# Editing an antibody against a coqui frog CARD protein

The target is a CARD domain-containing protein from Eleutherodactylus coqui, possibly just one domain of it: MISYCFLFIFTEKMQDLASATQRLSLREVSCGLSQHHSNHFLDIHLGDLTRLITMVAPVLDDLLPQKLISHEQYHNVHKEKSTEKQMRALYDCTSCLRDVDKDKVIKALRRHNPSSRIWELDSL

The starting antibody Fv, numbered sequentially along each chain: VH: QVHLQQSGAELLRPGTSVKMSCKASGYTFSNYKLGWTKQRPGHGLEWIGDILSRFDFINYNEKFKGKATLTADKSSSTAYMQFSSLTSEDSAIYYCARLINPYLDKEPREYWGQGTSVTVSS VL: DIILTQDELSNPVTSGESVSISCRSSKSLDKFLNKLYFNWFLQRPGQSPQLLIYLASNRASGVSDRFSGSGSGTDFTLEISRVKAEDVGVYYCQQAQELPYTFGGGTKLEIK

Backbone model:
């Protein structure tokens, strides 16, 4: 887990300051560069999700037993003061997941936000 | 390339059910919405609903809710529409279509099946 | 339900002319997520419908630049320049802004 984020820091054109300060101040996660190139609904529509999703807390209750988020991540999302900030925090927790696991996040979002107009979009 | 092959014409009695199919090829079936449209002579086009099988998203026109049931089998790249309690008003041509995805397609295009003719005789 | 009303063309069109097809919505269509979900279709005789214009003004792949869509609110227009024999058929507008999605009644284009 930690080794992926350490490797990511190293690949930032490593003539730059691969300084201990930069490396130590960043949270080491398994996010590869390929995750930003994903055409997954979760990645493409984050802006739309932050505007249209109104129920985040019950989504967390679905994701935690599936081990898609940790207890620490659960708390960190839950503590946010608005649903917009909660949705963005949820994305931060789930952006590194494989596409198959991102599908589970989308299904949980739909389950607890069934009337949202985001599900009408012509997209993945 | 992209092709949608619909099942053959149906001649049916009132009160029965029908399940028609739309077999897709040439694209990743689960990544695109597949829509269903009704066309009766002189009545134009009516949207029935659509399905995105990747997430099991289904939208219905309320007029057809309880009448039409949309399903899909990802393993065979086939979408189905079932009508129940048929009446003469269900006599029509039914089209399936692969809808565009303007977020991913650099050349967006819809692809339509050839239509399935349903005739409900008294 | 949103009703889309399309007027009939009064006369067959001369090949090479420009023609406008109008579609009027019973309710003002507002953008959803900064997009206006309004489409135009052509159904040629004996064929399945073909998408011409999506999101009010974008041409679908393979559609001639002789076709352009415009409009907002309740009034929408499809413009066809230099009309050709291949343009013969019935033109439908569609709103996909809110459920249920609805089509206009169609406008028949004929060439004399």
């Amino acid at each position: 887990m930690i080794s992926y984020c350490f490797l990511f820091i190293f690949t930032e054109k490593m003539q730059d300051l691969a300084s201990a300060t930069q490396r130590l101040s960043l949270r080491e996660v398994s996010c590869g560069l390929s995750q930003h190139h994903s055409n997954h609904f979760l990645d493409i529509h984050l802006g739309d999700l932050t505007r249209l999703i109104t129920m985040v807390a019950p989504v967390l209750d679905d994701l935690l037993p599936q081990k898609l988020i940790s207890h620490e991540q659960y708390h960190n999302v839950h503590k946010e003061k608005s649903t917009e900030k909660q949705m963005r925090a949820l994305y931060d927790c789930t952006s590194c997941l494989r596409d198959v696991d991102k599908d589970k996040v989308i299904k949980a979002l739909r389950r607890h936000n069934p009337s949202s107009r985001i599900w009408e979009l012509d997209s993945l | 390339q992209v092709h949608l092959q619909q099942s053959g014409a149906e001649l049916l009695r009132p009160g029965t059910s029908v399940k028609m199919s739309c077999k897709a090829s040439g694209y990743t079936f689960s990544n695109y919405k597949l829509g269903w449209t009704k066309q009766r002579p002189g009545h134009g086009l009516e949207w029935i609903g659509d399905i995105l099988s990747r997430f099991d998203f289904i939208n219905y026109n309320e007029k057809f809710k309880g009448k039409a049931t949309l399903t899909a089998d990802k393993s065979s790249s086939t979408a189905y529409m079932q009508f129940s309690s048929l009446t003469s008003e269900d006599s029509a041509i039914y089209y399936c279509a692969r809808l565009i995805n303007p977020y991913l397609d650099k050349e967006p295009r819809e692809y339509w099946g050839q239509g399935t003719s349903v005739t409900v005789s008294s | 339900d949103i009703i889309l009303t399309q007027d009939e063309l009064s006369n067959p069109v001369t090949s090479g002319e420009s023609v406008s097809i109008s579609c009027r919505s019973s309710k003002s269509l507002d953008k959803f997520l900064n997009k206006l979900y309004f489409n135009w279709f052509l159904q040629r005789p004996g064929q399945s419908p073909q998408l011409l214009i999506y999101l009010a003004s974008n041409r679908a792949s393979g559609v001639s630049d002789r076709f352009s869509g415009s409009g907002s609110g309740t009034d929408f227009t499809l413009e066809i320049s230099r009309v050709k024999a291949e343009d013969v058929g019935v033109y439908y507008c569609q709103q996909a802004q809110e459920l249920p999605y609805t089509f206009g009644g169609g406008t028949k284009l004929e060439i004399k």

All structures and binding effects here are computed rather than measured.

## Step 1

Q: Is predicted binding lower or higher after VH Asn31→Phe?

A: Neither; it is essentially the same. Asn31, in CDR-H1, only grazes the target's Ser123 and Leu124, and the phenyl ring finds no lasting partner. The starting design remains the running best.

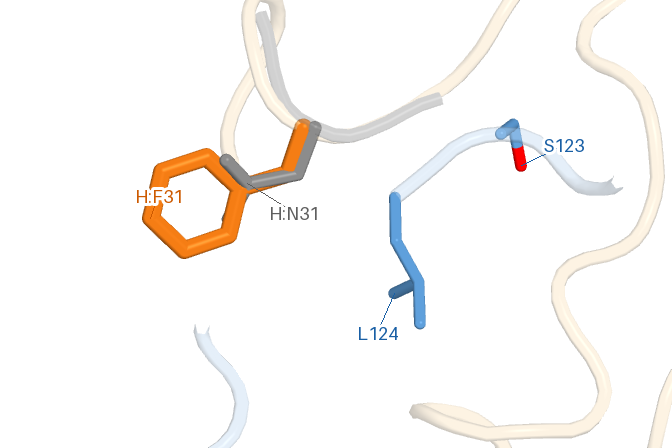
VH Asn31→Phe near target Ser123 and Leu124, with the old side chain gray, the new one orange and the target's residues blue. Only one of the repeated predictions is pictured each time, with dashes for its possible hydrogen bonds; the description keeps to bonds found in a majority of the models.

## Step 2

Q: Up, down or flat: where does VH Lys33→Val + Phe57→Ile send modelled binding?

A: Down, so neither edit stays. Lys33 in CDR-H1 hydrogen-bonds to the target's backbone at Glu120 and Leu121, which valine's side chain cannot do. Phe57 in CDR-H2 lies against the target's Ile106, Arg110 and Trp119, where isoleucine would offer less surface. The variant cannot be placed reliably, and either loss could be responsible.

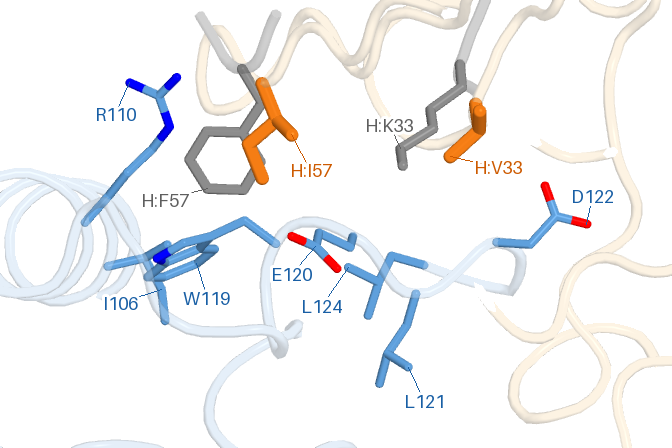
VH Lys33→Val + Phe57→Ile, with target Ile106, Arg110, Trp119, Glu120 and Leu121.

## Step 3

Q: Could you tell me whether VH Phe55→Ala is expected to lose or gain affinity?

A: It loses a great deal, and Phe55 stays. This CDR-H2 ring nestles among the target's Phe41, Asp103, Ile106 and Leu124. With alanine no convincing complex emerges, probably because a methyl group leaves that largely hydrophobic patch uncovered.

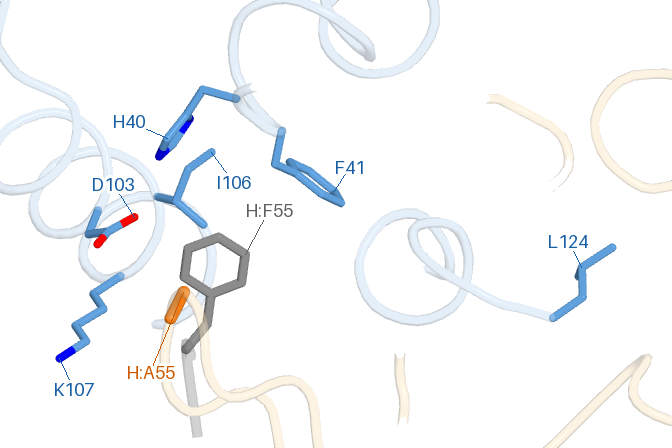
VH Phe55→Ala, with target Phe41, Asp103, Ile106 and Leu124.

## Step 4

Q: How is computed binding affected by VH Tyr103→Asn?

A: It isn't, really, so the running best stands. Tyr103 in CDR-H3 rests on the target's Ile44 and His45. Asparagine still touches Ile44 and hydrogen-bonds to His45 and the Ser123 backbone. Meanwhile VL Tyr37 reaches target Leu121, and VL Tyr101 bonds to the Glu120 backbone. These gains may offset the missing ring.

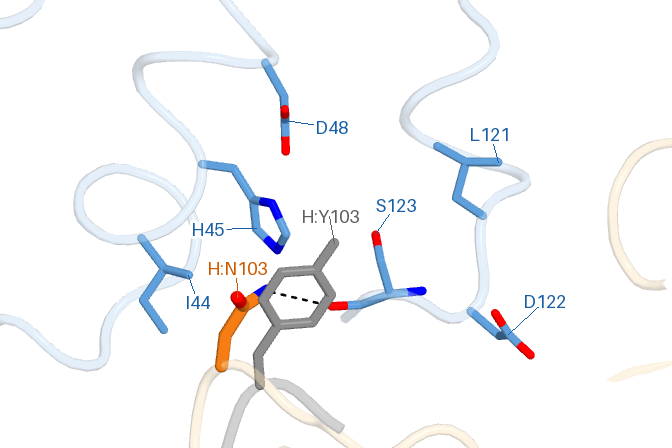
VH Tyr103→Asn, with target Ile44, His45 and Ser123.

## Step 5

Q: Going by the prediction, would I regret ordering VH Tyr103→Trp?

A: Not really; binding is about unchanged, and the edit is not kept. The larger ring covers the same target residues, Ile44 and His45, while VL Tyr37 picks up target Asp122. The position seems to tolerate extra bulk without rewarding it.

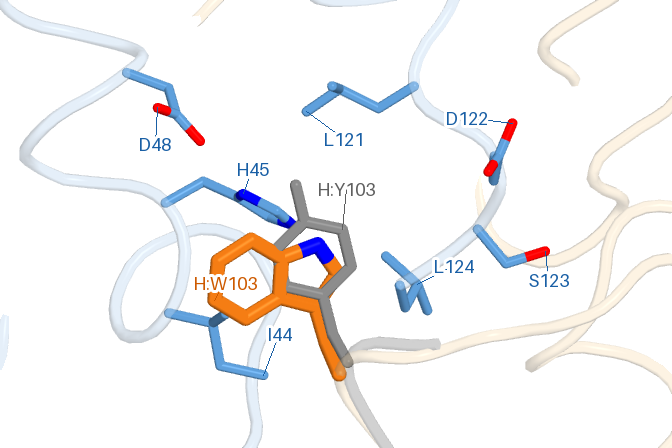
VH Tyr103→Trp, with target Ile44 and His45.

## Step 6

Q: Judge VH Phe55→Trp + VL Tyr101→Arg: does predicted binding drop?

A: No, it climbs sharply, making this the running best. Tryptophan keeps the ring's old partners, adds target Lys107 and hydrogen-bonds to Asp103. In CDR-L3, Tyr101 hardly reached the target's Glu120, whereas arginine forms a salt bridge with Asp122. VH Lys33 and VH Leu99 also settle against target Leu124 and Asp122, respectively. Both edits make chemical sense, but this step cannot divide the credit.

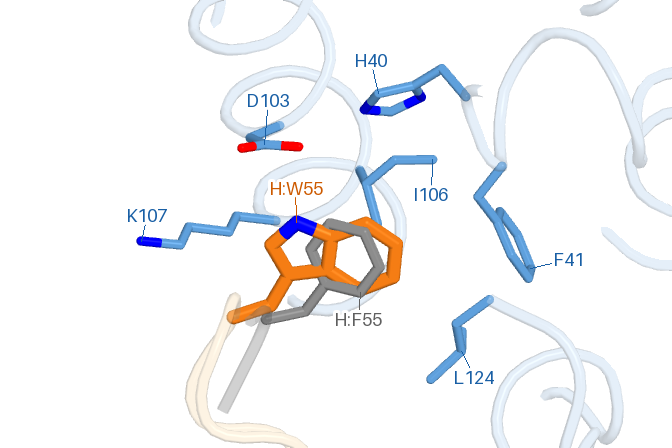
VH Phe55→Trp, with target Phe41, Asp103, Ile106, Lys107 and Leu124.

## Step 7

Q: Is modelled binding lower or higher after VH Trp55→Lys?

A: Much lower, so Trp55 stays. Lysine could in principle pair with the target's Asp103, yet the model finds no dependable arrangement. A thin, charged chain is probably a poor substitute for a ring against target Phe41, Ile106 and Leu124, especially beside the positive Lys107.

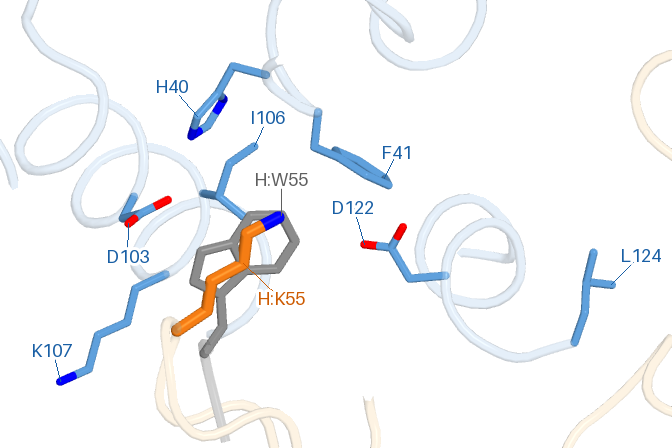
VH Trp55→Lys, with target Phe41, Asp103, Ile106 and Lys107.

## Step 8

Q: Up, down or flat: what is predicted for VH Phe57→Glu + VH Tyr103→Ser + VL Phe32→Ile?

A: Far down, with no trustworthy structure, and all are discarded. Rings disappear together from the target's Ile106 and Trp119 (VH 57), from Ile44 and His45 (VH 103), and from Leu52, Arg117 and Leu121 (VL 32, in CDR-L1). Since asparagine was tolerated at VH 103, the other edits are likelier suspects, though none is isolated.

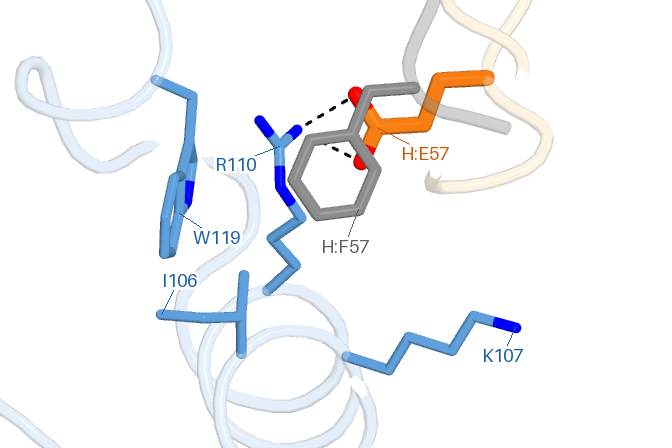
VH Phe57→Glu, with target Ile106, Lys107, Arg110 and Trp119.

## Step 9

Q: Please tell me, does VL Leu99→Met lose or gain predicted affinity?

A: It gains, and becomes the running best. Both side chains at this CDR-L3 position lean on the target's Glu120. The new contacts lie elsewhere: VH Lys33 against target Leu121 and Asp122, and VH Phe57 against Lys107. Flexible methionine may let the interface settle more closely, but its own contact does not explain the gain.

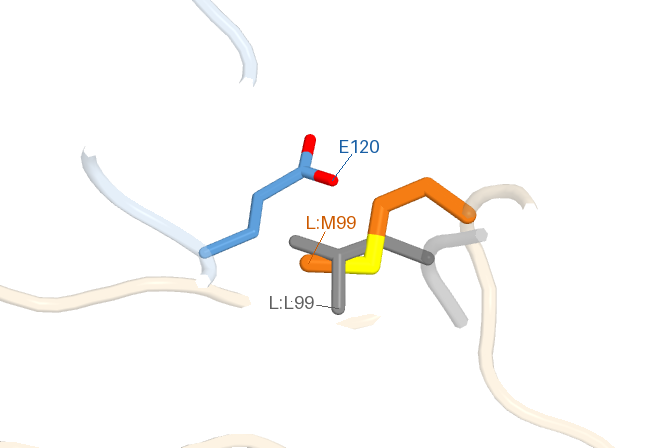
VL Leu99→Met, with target Glu120.

## Step 10

Q: How is computed binding affected by VH Phe57→Trp + VH Tyr103→Asp + VL Arg101→Tyr?

A: Very negatively, and the running best stands. The binder's placement becomes uncertain, leaving several possible causes. Tyrosine gives up the salt bridge to target Asp122, aspartate puts a negative charge near the target's Ile44 and Asp48, and tryptophan may crowd the site at Ile106 and Trp119.

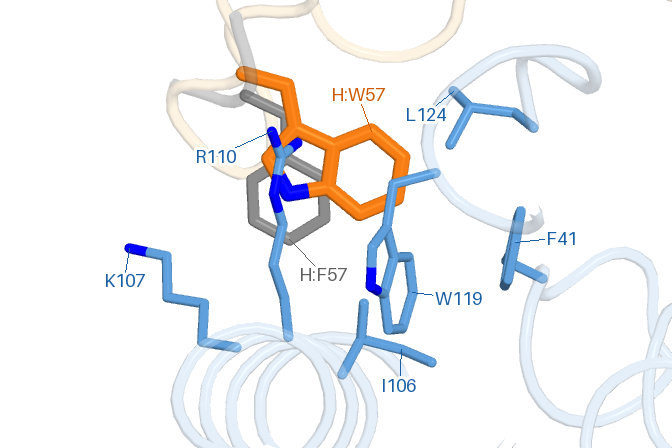
VH Phe57→Trp, with target Ile106, Lys107, Arg110 and Trp119.

## Step 11

Q: Is VH Arg54→Tyr an order I'd regret, on modelled binding?

A: Probably; binding gets much worse, so Arg54 stays. This CDR-H2 arginine forms a salt bridge with the target's Asp103. Tyrosine still touches and hydrogen-bonds to that residue, but carries no charge. VL Leu33 gains target Arg51, while VH Lys33 loses its packing against Leu121 and Asp122, and VH Leu99 slips off Asp122. A neutral hydrogen bond apparently cannot replace this charge pair.

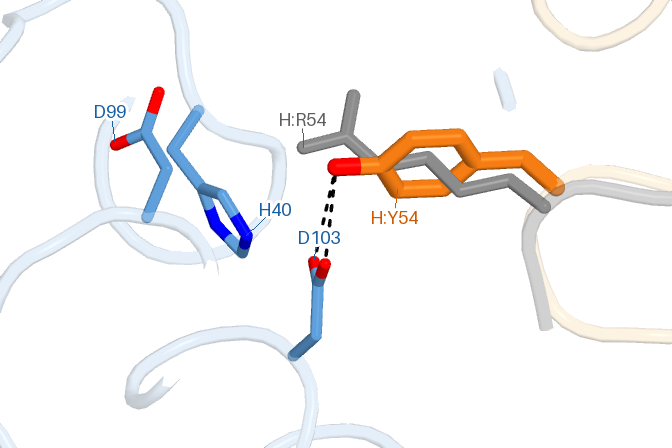
VH Arg54→Tyr, with target His40, Asp99 and Asp103.

## Step 12

Q: Judge VH Arg54→His + Trp55→Phe + Phe57→Tyr: does expected binding drop?

A: Yes, steeply; no credible complex forms, and nothing is kept. Histidine is shorter than arginine and mostly neutral, so the bridge to target Asp103 is probably lost. Phenylalanine at VH 55 gives up a hydrogen bond to the same residue, and tyrosine adds a hydroxyl near target Ile106 and Trp119. Step 11 casts suspicion on the histidine without proving the case.

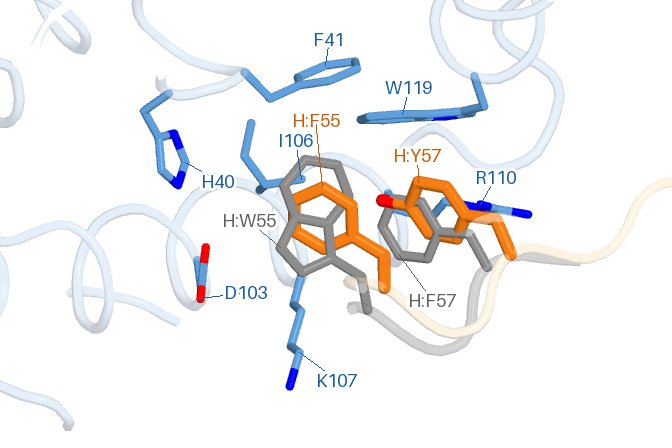
VH Trp55→Phe + Phe57→Tyr, with target Phe41, Asp103, Ile106, Arg110 and Trp119.

## Step 13

Q: Is predicted binding lower or higher after VH Lys33→Trp + Ile100→Tyr + Asn101→His?

A: Far lower, and the set is rejected. Lys33 was bonding to the target's backbone at Trp119 and Leu121. In CDR-H3, Asn101 bonded to the Ser123 backbone, while Ile100 only brushed Asp122 and Ser123. Bulky rings may disrupt this grip on the target's tail, but without a reliable structure no single edit can be blamed.

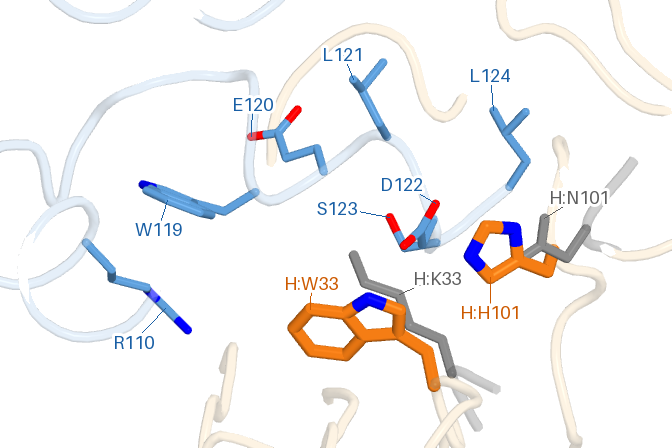
VH Lys33→Trp + Asn101→His, with the target's stretch from Trp119 to Leu124.

## Step 14

Q: Up, down or flat: how does VH Trp55→Phe + VH Ile100→Phe + VL Ala96→Lys move computed binding?

A: Up, and this becomes the running best. In CDR-L3, Ala96 scarcely met the target's Arg117, whereas lysine joins VL Arg101 in bridging to Asp122. Phe55 loses the hydrogen bond to target Asp103 but keeps the packing and regains Leu124. Phe100 only skims Asp122.

Elsewhere, VH Asn31 and Arg54 reach target Phe41, and VH Tyr103 hydrogen-bonds to Asp48, which VL Leu33 no longer touches. The added salt bridge is a plausible cause of the gain, though it is never tested alone.

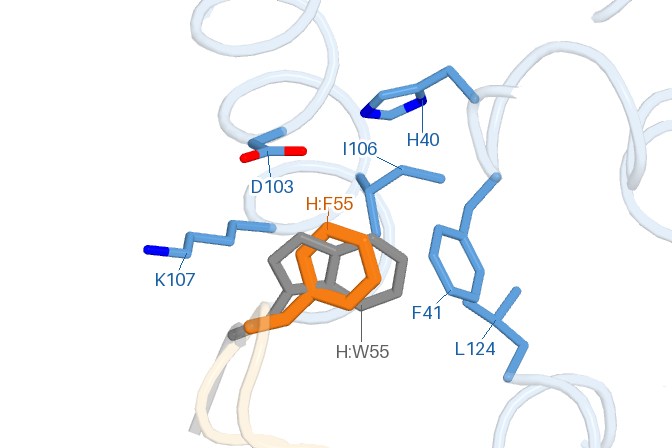
VH Trp55→Phe, with target Phe41, Asp103, Ile106, Lys107 and Leu124.

## What this target wants

The best design overall comes from step 14 and is predicted to bind far better than the start, with a confidently modelled interface. It carries VH Ile100→Phe and VL Ala96→Lys + Leu99→Met + Tyr101→Arg, with VH 55 back at phenylalanine.

Its sequence: VH: QVHLQQSGAELLRPGTSVKMSCKASGYTFSNYKLGWTKQRPGHGLEWIGDILSRFDFINYNEKFKGKATLTADKSSSTAYMQFSSLTSEDSAIYYCARLFNPYLDKEPREYWGQGTSVTVSS VL: DIILTQDELSNPVTSGESVSISCRSSKSLDKFLNKLYFNWFLQRPGQSPQLLIYLASNRASGVSDRFSGSGSGTDFTLEISRVKAEDVGVYYCQQKQEMPRTFGGGTKLEIK

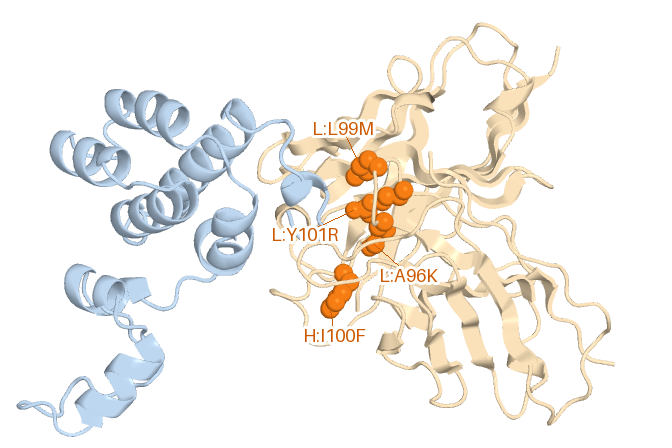
The final complex, with the target pale blue, the binder pale orange and side chains that differ from the start as orange spheres.

The predictions favor positive charge facing the target's aspartates: VH Arg54 at Asp103, and VL Lys96 and Arg101 at Asp122. Only the first is tested by a single edit. VH Glu110 remains close to target Asp122, a possible repulsion left unexplored.

They also favor an aromatic ring at VH 55, phenylalanine or tryptophan, over the target's Phe41 and Ile106. Methionine is preferred to leucine at VL 99, while VH 103 accepts tyrosine, tryptophan or asparagine, and phenylalanine at VH 31 adds nothing.

VH Phe57 and VL Phe32 cover further hydrophobic surface, and VH Lys33 and Asn101 hold the backbone of the target's tail. These look worth keeping, although they are only ever replaced alongside other edits. The clearest things to avoid, on these predictions, are a small or charged side chain at VH 55 and a neutral replacement for VH Arg54.